# Side-chain edits at the interface of a nanobody and a bacterial ankyrin repeat protein

The nanobody covers a largely nonpolar surface on a bacterial ankyrin repeat domain-containing protein. Helices supply histidine, methionine, phenylalanine and leucine side chains, and neighbouring loops add further aromatic rings and a proline-rich stretch.

Target sequence: MNRTLVEDFVIYAHSDLDMTKKLLEREPMLINAMMDWGGGDWETALGGASHMGRKDIVGFLLEKGARIDIFCATMMGQLEAVRSFLTLQPKLIDSRGPHGFNLHFHAQLAGNEADRMVEYLQSIKRIELRPNPFAKPPSS

Starting nanobody sequence: EVQLVESGGGLVQPGRSLTLSCAASGFRISIAAMGWYRQAPGKQRELVAAIYSTLTYYADSVKGRFTISRDNAKNSIYLQMNSLRPEDTALYYCAAEDVITKKTYWGQGTQVTVSS

A model of the two together, with the target as the first chain:
């Protein structure tokens, strides 16, 4: 599979449902393809759509066979699924998704379910929520 | 090449409004963390407002007065600044963070001066 095609698919899945559909129609094997950004940062299309809060793109990818993970389940507000993941693998509470986004960050994107999901995760491990979306302080 | 170009600064009287604009080129803002920073003379640069997907952030000093917005079609973000105070006087910078590389890009800044 062409690395450039995988990269394009993963990037489009962050924000562009129409291009995501078009690329997947042309190459169905992209559905679970993983982009290696370097430094241990691996990302699928589902991962990109998840940390961007794009429930429409996530819904499309899941329908087409994308393998759900705990980060996606968290962003989608699926409390019972997240509970089951953490029961099976408690250390996932400390895990980082693509680009270092943690579970609590994904929960903040859950729309109507965000308050409930954040409350649940905070009950397991209390952390300072990221009130601003920038990863590092600005340099001048 | 990534470029951020701010506009809309100026001199205004206290209590009035301004809208700042930031046009981005060389990347899509829809997949970036975007924000406004400001730096007053003798002070450190501070984050004023930011937007990422559906998440917004405002510094306490501007909550309820400033609104950040995004127009993906124009690849631009905006800062609506209402009820301006002399303390809001600063050079305002647009910033973008690529969420993949974590690289931050800066505009040149636009001056906002609030005085009688």
């Amino acid at each position: 599979m062409n690395r450039t095609l995988v990269e394009d698919f993963v990037i489009y899945a962050h924000s562009d449902l129409d291009m995501t559909k078009k690329l997947l129609e042309r190459e169905p094997m992209l559905i679970n393809a993983m982009m290696d950004w370097g430094g241990g940062d691996w990302e699928t299309a589902l991962g990109g759509a998840s940390h961007m809060g794009r429930k429409d793109i996530v819904g499309f990818l899941l329908e087409k066979g994308a393998r759900i993970d705990i980060f996606c389940a968290t962003m989608m507000g699926q409390l019972e699924a997240v509970r089951s993941f953490l029961t099976l693998q408690p250390k996932l509470i400390d895990s980082r998704g693509p680009h270092g986004f943690n579970l609590h960050f994904h929960a903040q994107l859950a729309g109507n379910e965000a308050d409930r999901m954040v409350e649940y995760l905070q009950s397991i491990k209390r952390i300072e929520l990221r009130p601003n979306p920038f990863a590092k302080p600005p340099s001048s | 090449e990534v470029q951020l170009v701010e506009s809309g600064g100026g001199l205004v009287q206290p209590g009035r409004s301004l809208t700042l604009s930031c046009a981005a080129s060389g990347f899509r803002i829809s997949i970036a963390a975007m924000g406004w920073y400001r730096q007053a003379p003798g002070k450190q640069r501070e984050l004023v407002a930011a937007i990422y997907s559906t998440l917004t952030y405002y510094a306490d000093s501007v909550k309820g007065r400033f609104t950040i917005s995004r127009d993906n079609a124009k690849n631009s973000i905006y800062l609506q600044m209402n009820s301006l105070r002399p303390e809001d006087t600063a050079l305002y910078y647009c910033a973008a963070e690529d969420v993949i590389t974590k690289k931050t890009y800066w505009g040149q800044g636009t001056q906002v001066t609030v005085s009688s």

All structures and effects on binding described here are computed, not measured. Residues are numbered sequentially along each chain rather than by an antibody scheme. Each variant is made from, and compared with, the best design so far, called the incumbent.

## Variant 1

R28->K + I31->L alters the binder's CDR1, where R28 grazes target Y12 and I31 rests against target H14. Predicted affinity is essentially unchanged, and the starting design remains the incumbent. K28 lightly touches target Y12 and D16, while L31 keeps the H14 contact, so these conservative replacements appear to do the same work.

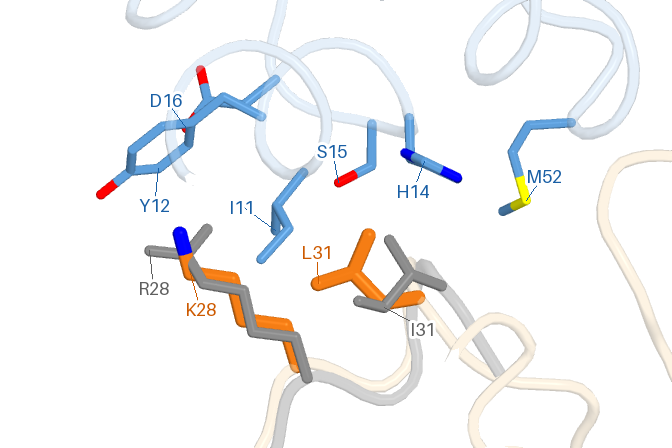
Binder edits R28->K + I31->L near target Y12, H14 and D16, with old side chains gray, new ones orange and target residues blue. Only one of the repeated predictions is pictured each time, with dashes for its possible hydrogen bonds; the discussion ignores those that don't recur across predictions.

## Variant 2

Y57->F + E97->R changes a CDR2 tyrosine lying against target P131 and N132, and a CDR3 glutamate that contacts target F134 and A135 and hydrogen-bonds to the latter's backbone. Predicted affinity increases, and both edits are carried forward. F57 meets target P133, R97 lies against target F134, and the backbone of binder T56 gains a hydrogen bond to target R130. Either edit could be responsible.

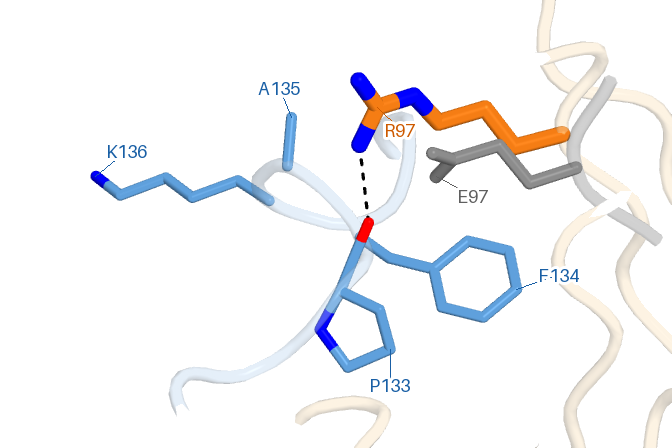
Binder edit E97->R beside target P133, F134, A135 and K136.

## Variant 3

In G35->K + Y52->L, the CDR1 glycine only brushes target F134, whereas the CDR2 tyrosine hydrogen-bonds to target H51 and contacts target M52, F101 and F105. Predicted affinity decreases sharply, and the pair is discarded. The complex is too uncertain for contacts to be assigned. A long, charged lysine may not fit where glycine sits, although the edits are not separated here.

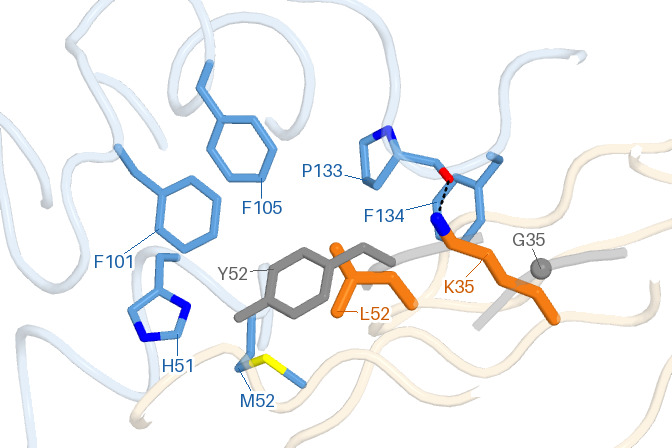
Binder edits G35->K + Y52->L with target H51, M52, F101, F105 and F134.

## Variant 4

S30->A + Y52->F removes hydroxyls from a CDR1 serine skimming target S15 and M52 and from the tyrosine bonded to target H51. With predicted affinity about level, the incumbent stays. A30 remains peripheral, F52 retains target M52, F101 and F105, and binder S53 gains a hydrogen bond to the target H51 backbone. The tyrosine hydroxyl seems dispensable.

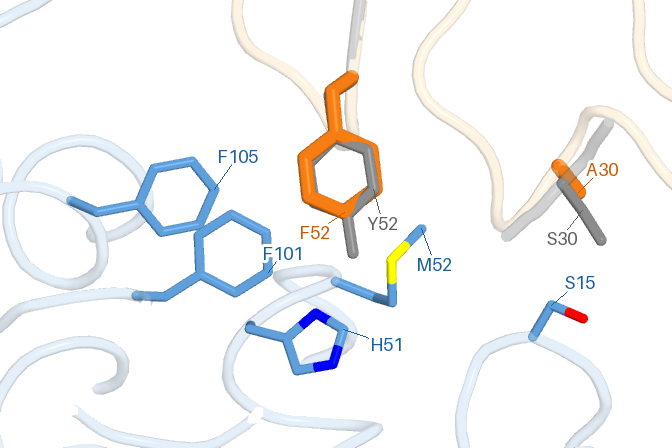
Binder edits S30->A + Y52->F near target S15, H51, M52, F101 and F105.

## Variant 5

Y52->M + R97->E replaces the same tyrosine and returns the arginine on target F134 to glutamate. A large decrease in predicted affinity follows, and neither edit is kept. The new methionine touches target M52, F101, F105 and P133, and E97 recovers its bond to target A135. However, binder L55 loses target L109, and binder T56 loses target R130. The charge reversal may shift the binder's seating, though the methionine could also contribute.

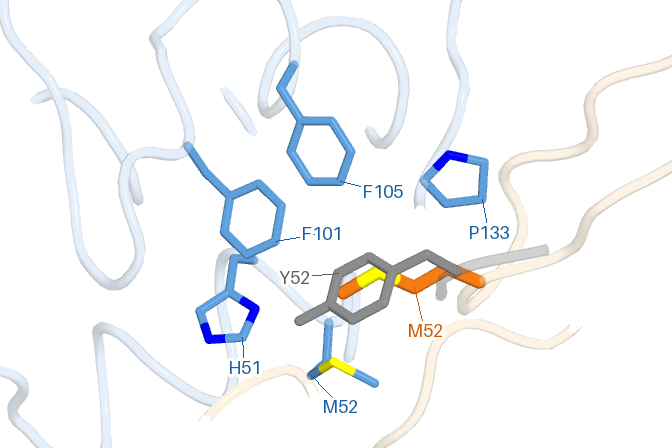
Binder edit Y52->M among target H51, M52, F101, F105 and P133.

## Variant 6

S30->M + L55->W enlarges the serine near target S15 and M52, and a CDR2 leucine nestled against target F105, Q108 and L109. Predicted affinity decreases steeply, leaving the incumbent in place. M30 makes only glancing contacts. W55 leaves the helix for target R130 and P133, and binder T56 loses its bond to R130. The indole is plausibly too bulky for the leucine's site.

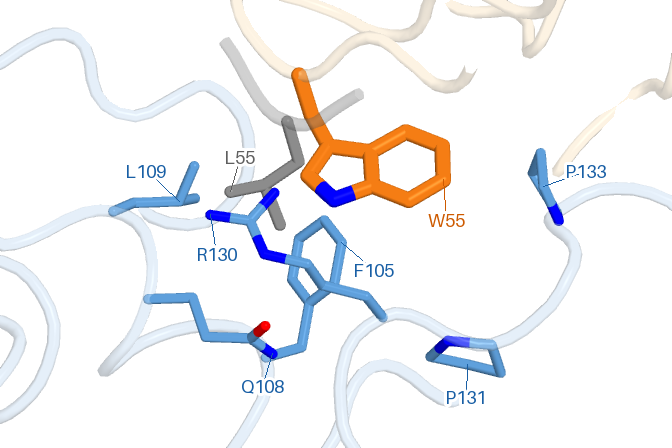
Binder edit L55->W with target F105, Q108, L109, R130 and P133.

## Variant 7

M34->T + Y52->L changes a CDR1 methionine that scarcely reaches target F134, along with the tyrosine contacting target H51, M52, F101 and F105. Predicted affinity increases, making this variant the incumbent. T34 stays marginal, while L52 sits against target F101, F105 and P133. Binder Y37 and S53 gain hydrogen bonds to target N132 and the H51 backbone, respectively, and binder L55 reaches target R130.

A compact leucine may let CDR2 settle better, although T34 could share the credit. Its acceptance here points to G35->K as the likelier liability in variant 3.

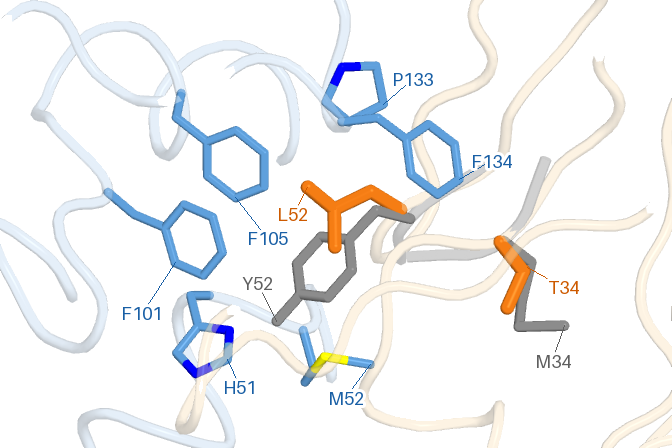
Binder edits M34->T + Y52->L near target H51, F101, F105, P133 and F134.

## Variant 8

R97->F replaces the CDR3 arginine, which now both leans on target F134 and hydrogen-bonds to the backbone of F134 and A135. Predicted affinity decreases markedly, so arginine stays. F97 keeps the F134 contact but not the hydrogen bonds, and the recent gains at binder Y37, S53 and L55 disappear. Nonpolar contact alone seems insufficient beside this loop's backbone.

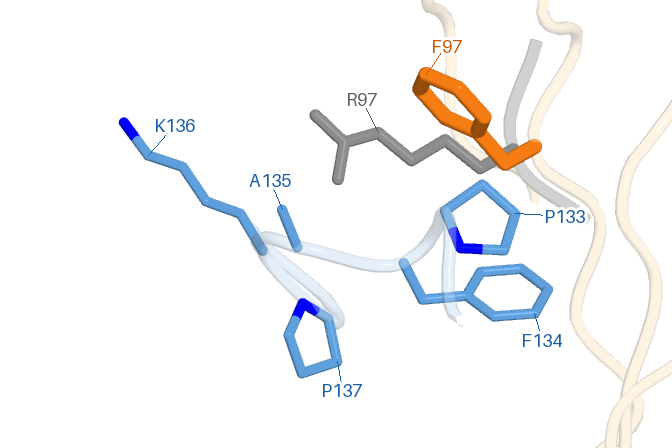
Binder edit R97->F beside target P133 through P137.

## Variant 9

A50->F enlarges a CDR2 alanine touching target P133 and F134. Little changes in predicted affinity, and the edit is not retained. F50 additionally reaches target R130, but binder L52 loses target P133, and binder F57 loses target P131 and P133. The ring probably gains contact at its neighbours' expense.

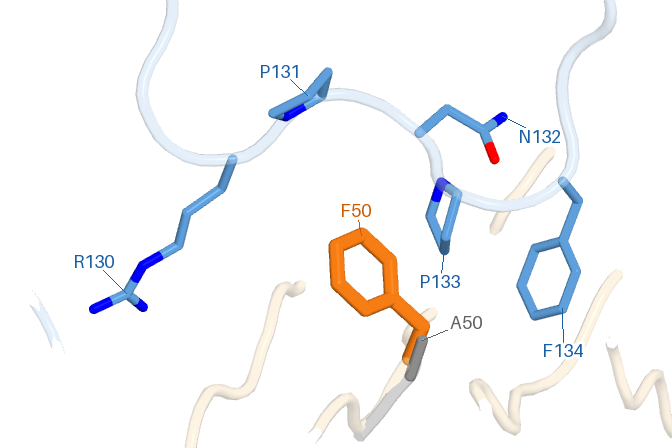
Binder edit A50->F along target R130 through F134.

## Variant 10

S53->A trims a CDR2 serine that contacts target M52 and hydrogen-bonds to the backbone of target H51 and M52. Predicted affinity increases, and the edit joins the incumbent. A53 gives up those bonds but stays against target M52, which binder I31 now also contacts. The serine's bonds may not repay the cost of removing water from its hydroxyl, making alanine a better neighbour for methionine.

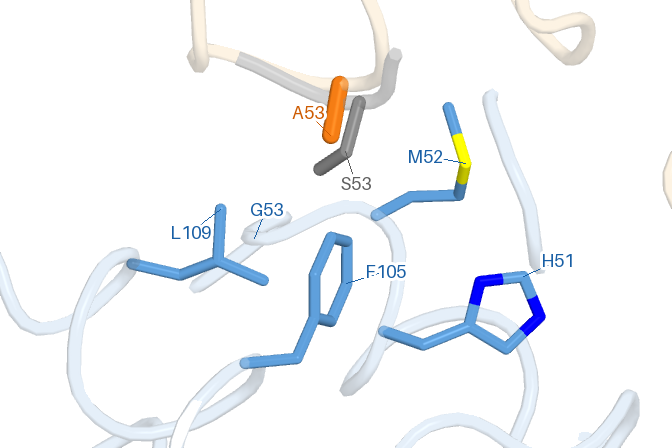
Binder edit S53->A near target H51, M52, G53, F105 and L109.

## Variant 11

R97->E reverses the charge of a side chain that touches target F134 and currently bonds to the backbone of target P133 and A135. The result is a large decrease in predicted affinity, and the incumbent stands. E97 contacts F134 and A135 and bonds to the A135 backbone, but not to P133. Binder Y37 also loses its bond to target N132. Unlike arginine, glutamate cannot donate hydrogen bonds to backbone carbonyls, which may explain the loss both here and in variant 5.

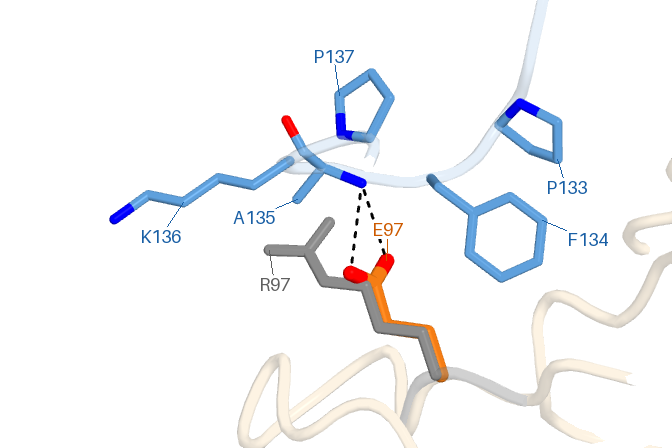
Binder edit R97->E beside target P133 through P137.

## Variant 12

S30->A, this time alone, changes the CDR1 serine at the fringe of target S15 and M52. Predicted affinity holds roughly steady, and serine is retained. A30 merely grazes target M52, suggesting that this hydroxyl contributes little.

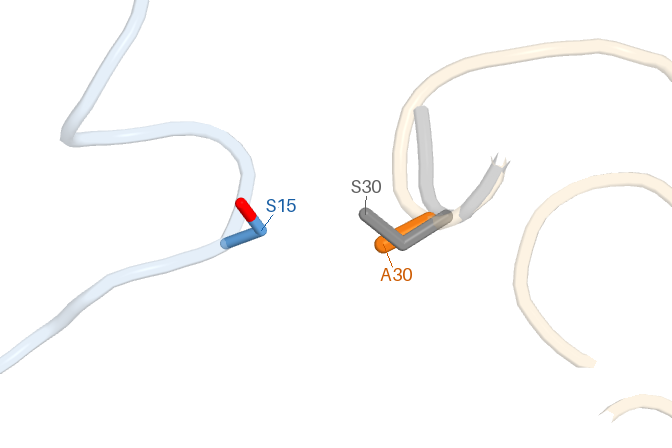
Binder edit S30->A next to target S15.

## Variant 13

L55->F + T104->P alters the leucine against target F105, Q108, L109 and R130, and a CDR3 threonine in slight contact with target F134. Predicted affinity decreases greatly, and both edits are dropped. No reliable arrangement of the complex emerges, so contacts cannot explain the loss. The ring may crowd the target helix, or proline may distort CDR3.

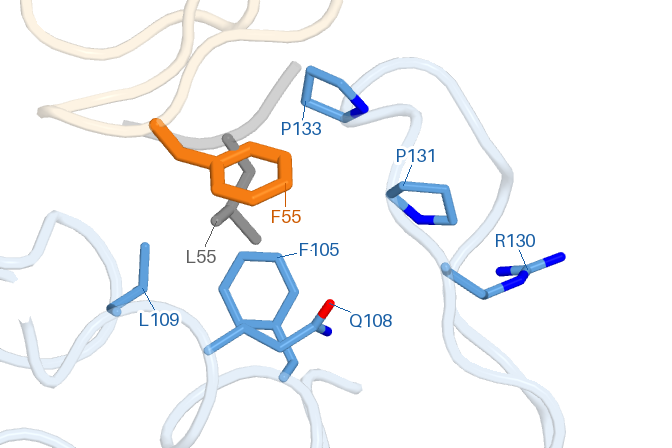
Binder edit L55->F with target F105, Q108, L109 and R130.

## Variant 14

T104->M puts a longer side chain in place of that threonine at the edge of target F134. Predicted affinity is about the same, and the incumbent is kept. M104 and binder A33 now rest on F134, while binder F57 loses target P131. These changes may offset one another.

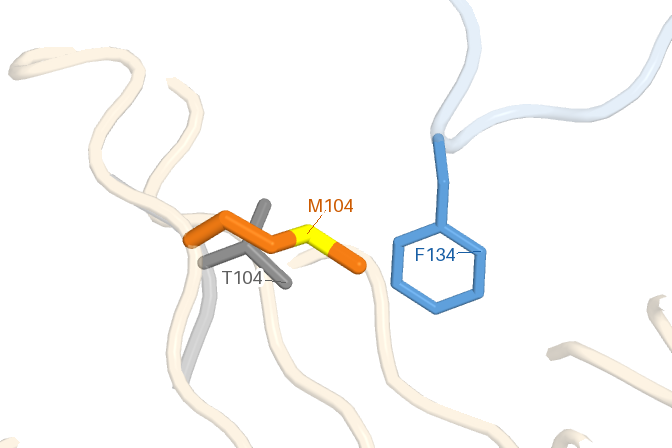
Binder edit T104->M next to target F134.

## Variant 15

I31->Y + L55->W replaces the CDR1 isoleucine on target H14 and M52 and the CDR2 leucine on target F105, Q108, L109 and R130. Predicted affinity decreases strongly, and the variant is set aside. The binder cannot be placed with confidence. Every variant with an aromatic residue at binder position 55 fares poorly, suggesting a size or shape limit, although each carries another edit.

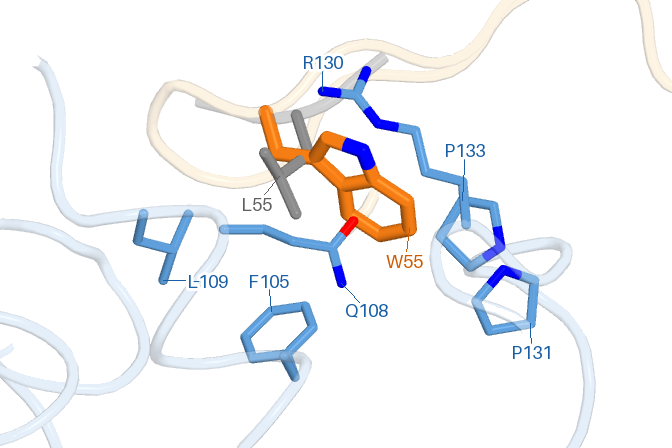
Binder edit L55->W near target F105, Q108, L109 and R130.

## The final design and what the predictions favor

The best design is variant 10, which carries M34->T + Y52->L + S53->A + Y57->F + E97->R. Its predicted affinity is far above that of the starting nanobody, and its interface is modelled with confidence.

Final nanobody sequence: EVQLVESGGGLVQPGRSLTLSCAASGFRISIAATGWYRQAPGKQRELVAAILATLTFYADSVKGRFTISRDNAKNSIYLQMNSLRPEDTALYYCAARDVITKKTYWGQGTQVTVSS

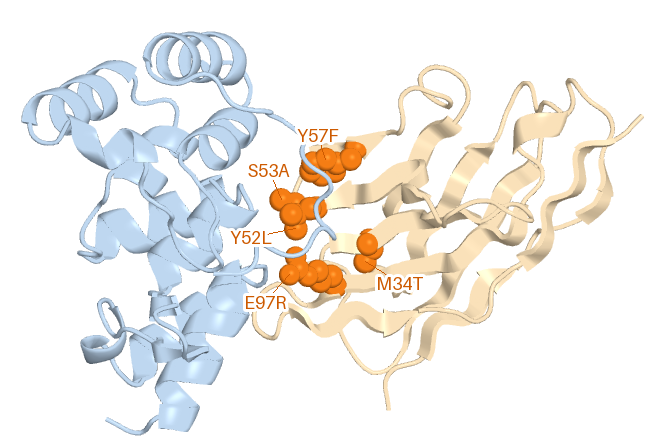
The final complex, with the target pale blue, the binder pale orange and side chains that differ from the start as orange spheres.

The predictions favor compact nonpolar side chains where CDR2 meets the target's helices and adjoining loop: binder L52 on target F101 and F105, A53 on target M52, and L55 on target F105, Q108, L109 and R130. Of these preferences, only that for alanine rests on an isolated edit.

Along the target's proline-rich loop, they favor nonpolar contact combined with hydrogen bonding. Binder Y37, L47, A50 and A95 surround target F134, binder F57 covers target P131 and P133, and the binder T56 backbone bonds to target R130. The clearest preference is at binder position 97, where arginine, able to donate hydrogen bonds to the loop backbone, far outperforms glutamate and phenylalanine. Binder V99, I100 and K102 cover the patch of target W37, H99 and F101, but remain untested.

Conservative edits at binder positions 28, 30 and 31, and extra bulk at 50 or methionine at 104, bring no predicted benefit. The predictions argue against losing R97 and, less conclusively because the edits are paired, against aromatic residues at binder position 55 and lysine at 35.